The target is the protein component of ribonuclease P from Gammaproteobacteria, part of the enzyme that trims the 5′ ends of precursor tRNAs. Its site combines strands carrying Arg29, Arg36 and Arg89 with two loops, one bearing Arg56, Met57 and Pro59, the other running from Ala91 to Ala95. Positive charge thus lies beside a largely nonpolar patch.

Target sequence: MVTRRDFGRARKLRRKNQFDDVLRHASVRVGRGPLRLAACDNDLETPRLGLIVGKRMLPLAVDRNRAKRVIRESFRQADGLPAMDVVVRVALPGAKVSLVDANRLFGAFAQIVEKRNEREMGREG

Starting binder, a 66-residue minibinder: SEAQFERLERLFDVLYDRFEALGKEGQPPEAHLELARRALELARDDEERAYLERAVNHGIERFAPQ

Every structure and binding effect here is computed, not measured. The binder meets the site with its first helix (contacts from Glu2 to Asp17) and its third (Tyr51 to Arg62). Substitutions are always in the binder, and each variant is built on and compared with the working design, the best so far.

We begin with Phe5 to Arg and Tyr51 to Trp. Phe5 rests against target Arg36, and Tyr51 against target Leu92 and Pro93. For this variant, the interface is predicted to be weaker. Trp51 keeps the same partners, but Arg5 puts a positive charge beside target Arg36, so repulsion is a plausible cause.

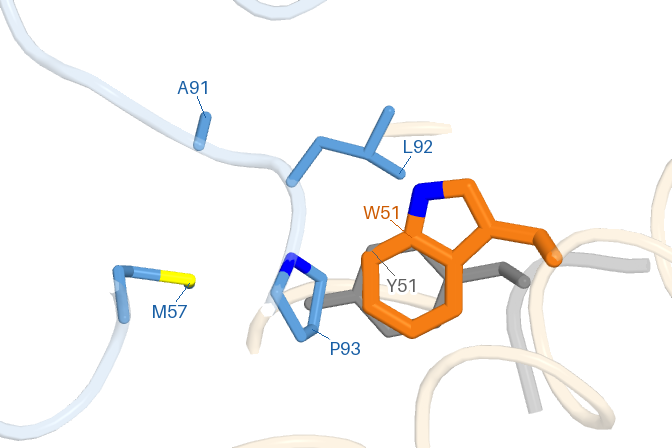
Tyr51 to Trp near target Leu92 and Pro93, with the old side chain gray, the new one orange and target residues blue. Throughout, dashed lines are the polar contacts of just the one model drawn; the discussion ignores those that don't recur across predictions.

Next, Phe5 to Leu accompanies Phe12 to Glu, which replaces a ring lying against target Arg56, Met57 and Pro93. What the pair does is sharply reduce predicted binding. No reliable pose emerges, so new contacts cannot be read. Placing a carboxylate against methionine and proline is probably costly.

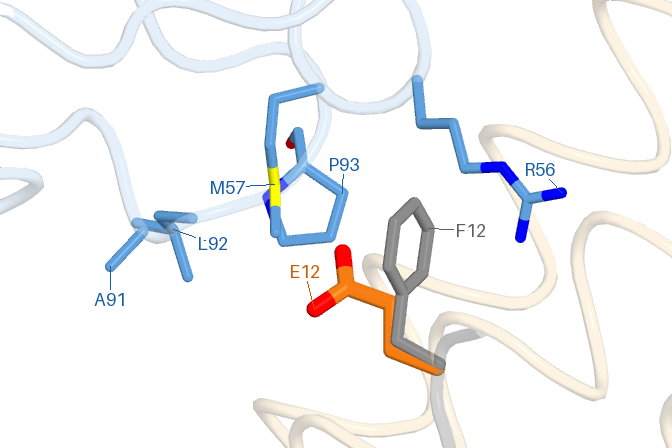
Phe12 to Glu, overlaid on the earlier pose, with target Arg56, Met57 and Pro93.

Phe5 to Ile, Glu9 to Gln and Arg54 to Leu come together. Glu9 forms a salt bridge with target Arg89, while Arg54 touches target Leu92 and Pro93 and hydrogen-bonds to the latter's backbone. Relative to the working design, predicted binding falls steeply. The binder's placement is uncertain, perhaps because Gln lacks the charge for the bridge and Leu cannot donate that hydrogen bond.

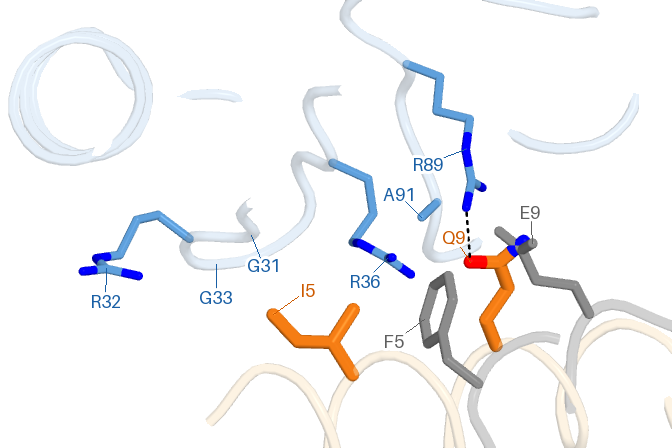
Glu9 to Gln and Phe5 to Ile, with target Arg36 and Arg89.

Glu9 to Val, Asp13 to Tyr and Tyr16 to Glu alter the first helix. Glu9 pairs with target Arg89, Asp13 holds target Arg56 through a salt bridge and a backbone hydrogen bond, and Tyr16 leans on that same arginine. With these in place, the binder is expected to bind far worse. The model finds no dependable pose, and the three effects cannot be separated.

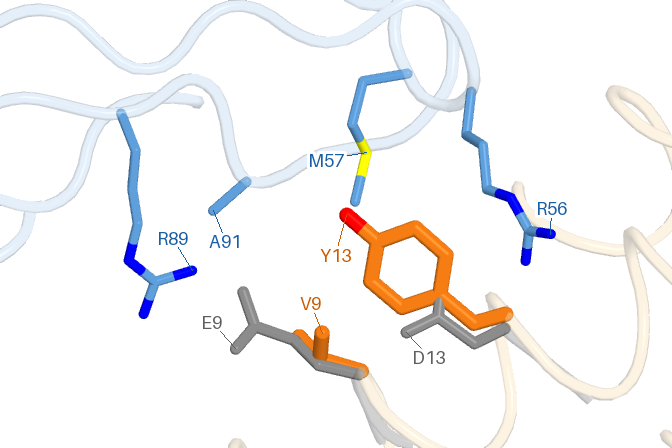
Glu9 to Val and Asp13 to Tyr, overlaid on the earlier pose, with target Arg56 and Arg89.

Phe5 to Leu, Glu9 to Gln and Asp13 to Tyr change the partners of target Arg36, Arg89 and Arg56, respectively. Following these substitutions, the modelled complex is much less stable. Its geometry is unresolved, and giving up two acids at once may be too much on so basic a surface.

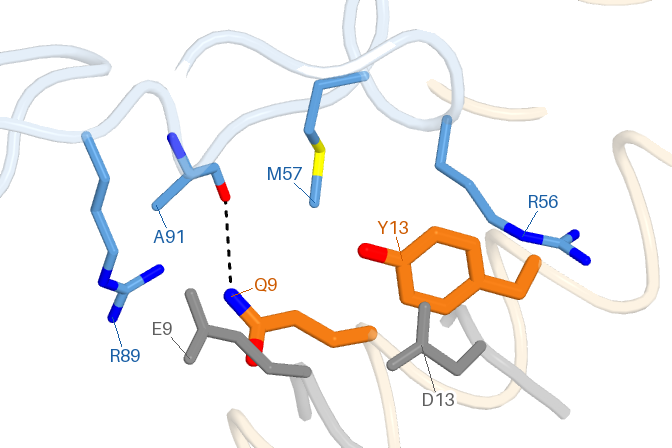
Glu9 to Gln and Asp13 to Tyr, with target Arg56, Met57 and Arg89.

Tyr16 to Ile and Arg62 to Gln replace residues resting on target Arg56 and Pro59, respectively. All told, this variant is predicted to bind much more weakly. Gln62 still meets the proline, but Ile16 only grazes the arginine, and binder Glu2 loses its salt bridge to target Arg36. A short, branched side chain probably covers arginine less well than a flat ring does.

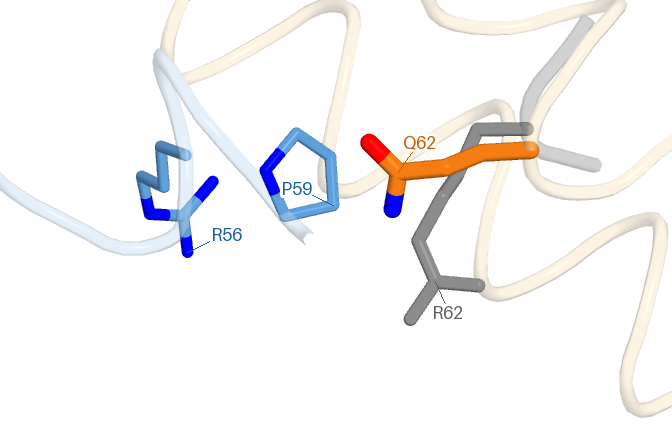
Arg62 to Gln, with target Arg56 and Pro59.

Asp13 to Trp and Tyr16 to Asp change two partners of target Arg56, while Arg54 to Ala shortens a side chain that meets target Leu92 and Pro93. The predicted interface is far weaker. No clear pose forms, possibly because the hold on both loops is disturbed together.

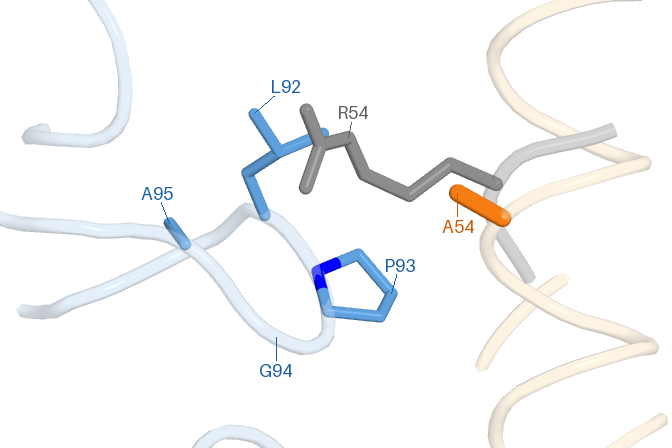
Arg54 to Ala, with target Leu92, Pro93 and Gly94.

The next variant combines Glu2 to Asp, Phe12 to Met and Ala55 to Val. Glu2 touches target Arg29 and pairs with target Arg36, Phe12 spans both loops, and Ala55 just brushes target Pro93. Their joint effect is a large drop in computed binding. With no trustworthy pose, we can only suspect the shorter acid, the lost ring or crowding by valine.

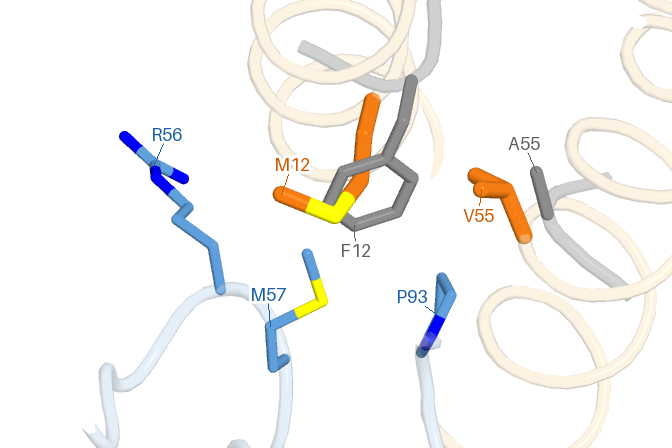
Phe12 to Met and Ala55 to Val, with target Arg56, Met57 and Pro93.

Phe5 to Tyr and Phe12 to Leu modify the rings against target Arg36 and the two loops, respectively. Compared with the working design, this variant is predicted to bind far worse. The binder has no settled position, which hints that hydrophobicity alone may not suffice at position 12.

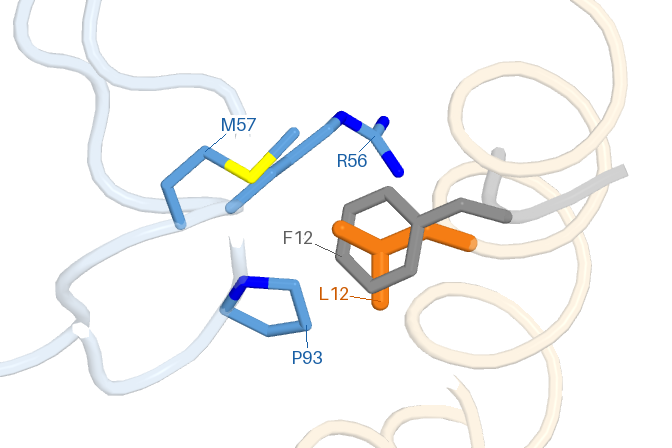
Phe12 to Leu, with target Arg56, Met57 and Pro93.

Phe12 to Val, Tyr16 to Gln and Arg54 to Trp affect both rings on target Arg56 and the hydrogen bond to target Pro93. The resulting binder is expected to hold the target much less well. Again the pose is uncertain; the smaller side chains may leave the arginine poorly covered.

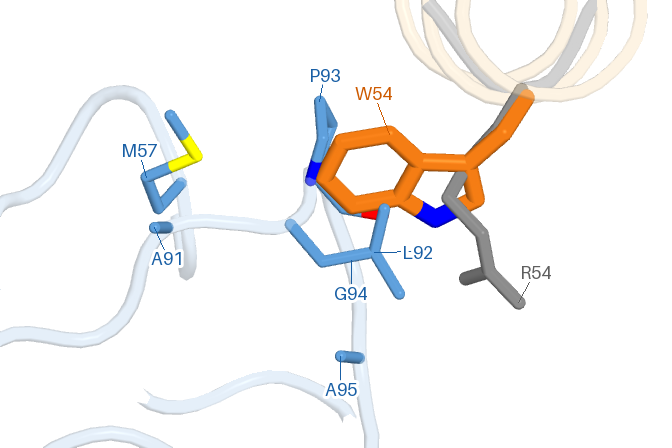
Arg54 to Trp, overlaid on the earlier pose, with target Leu92, Pro93 and Gly94.

Phe12 to Tyr, Asp13 to Ser and His58 to Tyr all involve neighbours of target Arg56. His58 hydrogen-bonds to its backbone and touches target Pro59 and Pro93. After these changes, the modelled complex is far less stable. Tyr12 and Ser13 both hydrogen-bond to target Arg56, while Tyr58 and binder Arg54 reach target Gly94. The Asp13 salt bridge and His58 hydrogen bond are gone, but the contacts alone do not explain so large a decline.

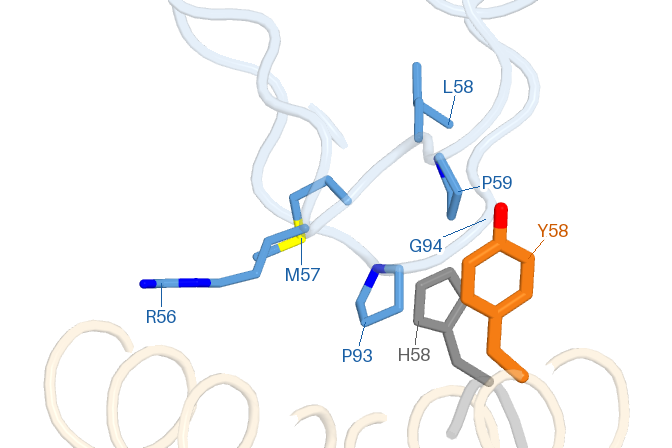
His58 to Tyr, with target Arg56, Pro59, Pro93 and Gly94.

Asp13 to Tyr now comes with His58 to Phe, replacing two polar partners of target Arg56. Overall, the variant is predicted to bind more strongly, and it becomes the working design. Tyr13 lies against target Arg56 and Met57, and Phe58 against target Pro59, Pro93 and Gly94. Binder Glu6 gains a salt bridge to target Arg29, Glu9 nestles against target Arg89, and Tyr51 hydrogen-bonds to the backbone of target Ala91. Broader nonpolar contact seems to outweigh the lost polar bonds. Tyr13 also appeared in two poorly faring variants, both lacking Glu9 and Phe58, so context matters.

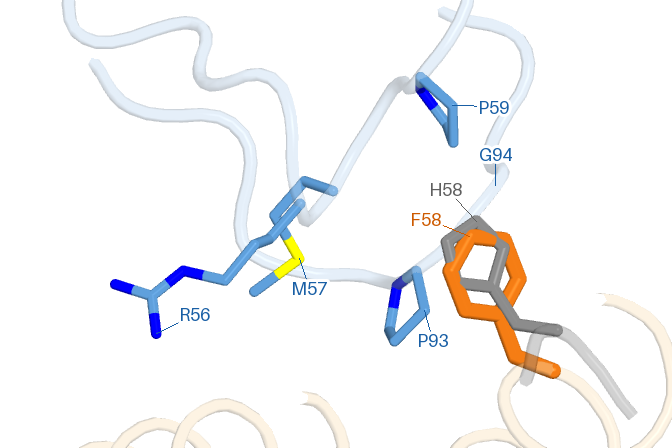
His58 to Phe, with target Arg56, Pro59, Pro93 and Gly94.

Glu6 to Tyr and Asp17 to Tyr replace acids paired with target Arg29 and Arg56, respectively. Here the computed interface is much weaker. No convincing pose remains, suggesting that rings cannot simply replace acids anywhere along this helix.

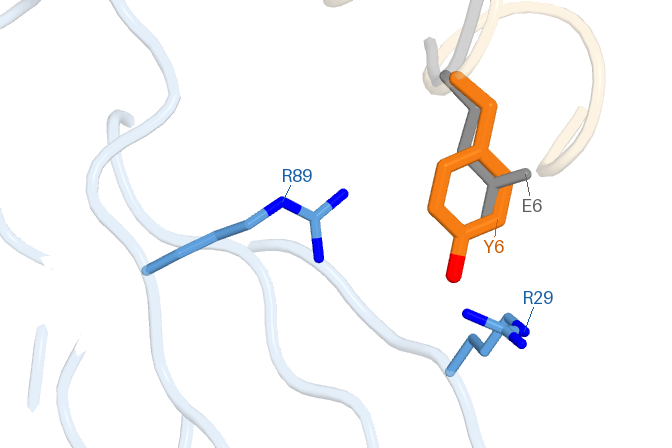
Glu6 to Tyr, overlaid on the earlier pose, with target Arg29 and Arg89.

Phe12 to Arg and Arg54 to Tyr change two residues that contact target Pro93. Together they greatly reduce predicted binding. The pose is undetermined, though a positive charge near target Arg56 is a likely liability.

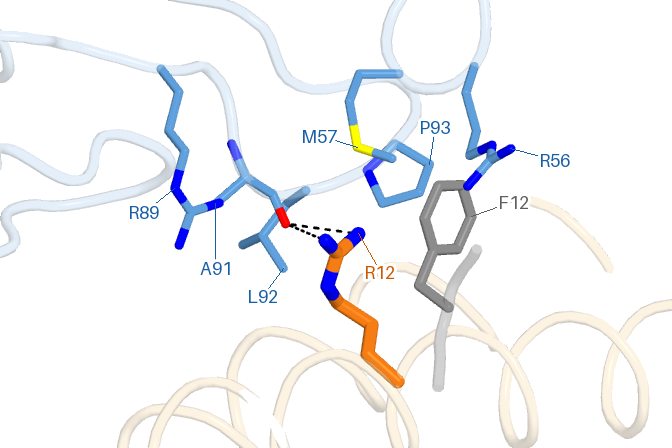
Phe12 to Arg, with target Arg56, Met57 and Pro93.

Next come Phe5 to Ala, Gln27 to Arg and Gly59 to Leu. Phe5 touches target Arg36, whereas Gln27, in a binder loop, and Gly59, in the third helix, make no lasting target contact. Relative to the working design, predicted binding improves, and all three are carried forward. Ala5 still meets target Arg36, binder Glu2 gains contact with target Val30, and Arg27 and Leu59 make no consistent contact. Alanine may let the helix settle closer, or replacing glycine may steady the third helix, but neither effect is isolated.

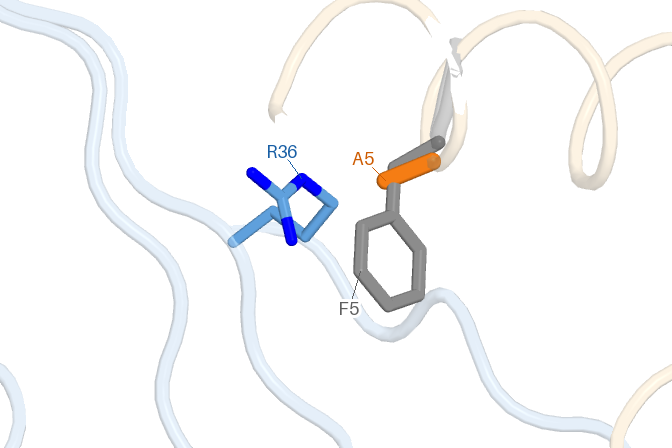
Phe5 to Ala, with target Arg36.

Glu9 to Trp and Phe12 to Trp enlarge neighbouring side chains, one on target Arg89 and Ala91, the other between the loops. With both present, the binder is expected to bind far worse. It cannot be placed with confidence, perhaps because two indoles crowd the interface while a salt bridge is lost.

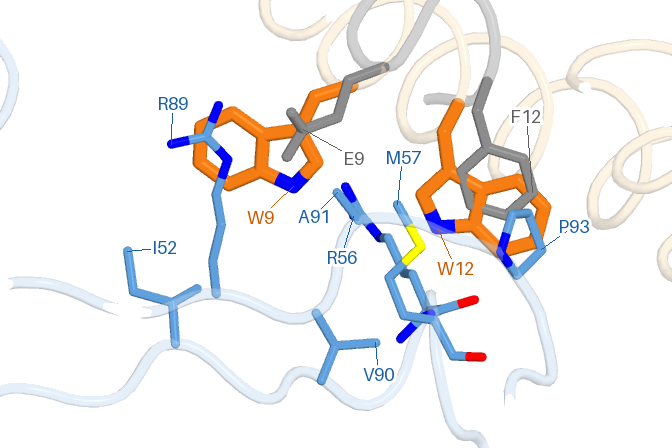
Glu9 to Trp and Phe12 to Trp, with target Met57, Arg89, Ala91 and Pro93.

Glu9 to Phe and Tyr13 to Phe alter the acid paired with target Arg89 and the ring on target Arg56 and Met57. The modelled complex is less stable. Phe13 keeps the same partners, and Phe9 touches target Met57, Arg89 and Ala91. Binder Glu6 switches its salt bridge from target Arg29 to Arg89, so the likely cost is having one acid where two served.

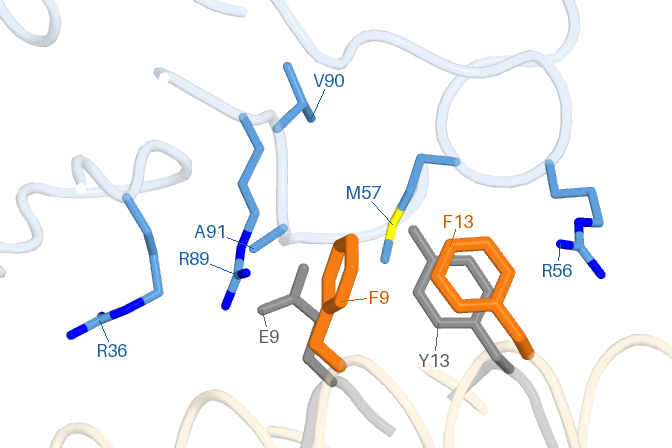
Glu9 to Phe and Tyr13 to Phe, with target Arg56, Met57 and Arg89.

Tyr13 to Asp and Phe58 to His restore the starting residues in place of rings that cover the target loops. All told, predicted binding is weaker. The original polar bonds to target Arg56 return, and binder Arg62 hydrogen-bonds to the backbone of target Lys55. However, Glu2 leaves target Val30, Glu9 no longer lies snugly against target Arg89, and Tyr51 loses its bond to target Ala91. This supports the idea that the two rings together seat the whole binder better.

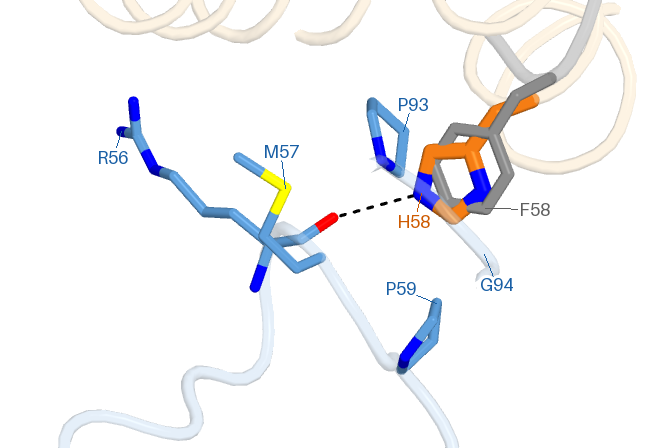
Phe58 to His, with target Arg56, Pro59, Pro93 and Gly94.

The best design overall carries Phe5 to Ala, Asp13 to Tyr, Gln27 to Arg, His58 to Phe and Gly59 to Leu. It is predicted to bind far better than the starting binder, with a confidently modelled interface.

Final sequence: SEAQAERLERLFYVLYDRFEALGKEGRPPEAHLELARRALELARDDEERAYLERAVNFLIERFAPQ

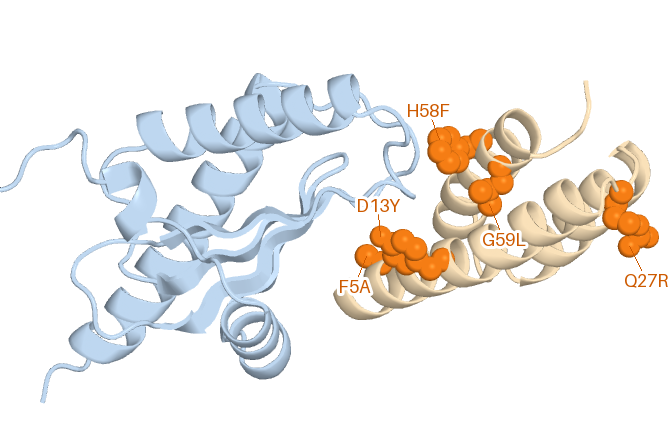
The final complex, with the target pale blue, the binder pale orange and side chains that differ from the start as orange spheres.

For this target, the predictions favor aromatic rings over the loops and acids facing the arginines. On the binder, Phe12, Tyr13 and Tyr16 gather around target Arg56, the first two also covering Met57, while Tyr51 and Phe58 cover the loop around target Pro93. Binder Glu2, Glu6, Glu9 and Asp17 pair with target Arg36, Arg29, Arg89 and Arg56, respectively. Binder Arg54 supplies a hydrogen bond to the target backbone, Arg62 rests on target Pro59, and a small residue suffices at position 5.

The predictions argue against placing positive charge beside the target's arginines, removing those four acids, or replacing Phe12, Tyr16 or Arg54. Because every variant changes several residues, these preferences are better supported as a pattern than at any single position.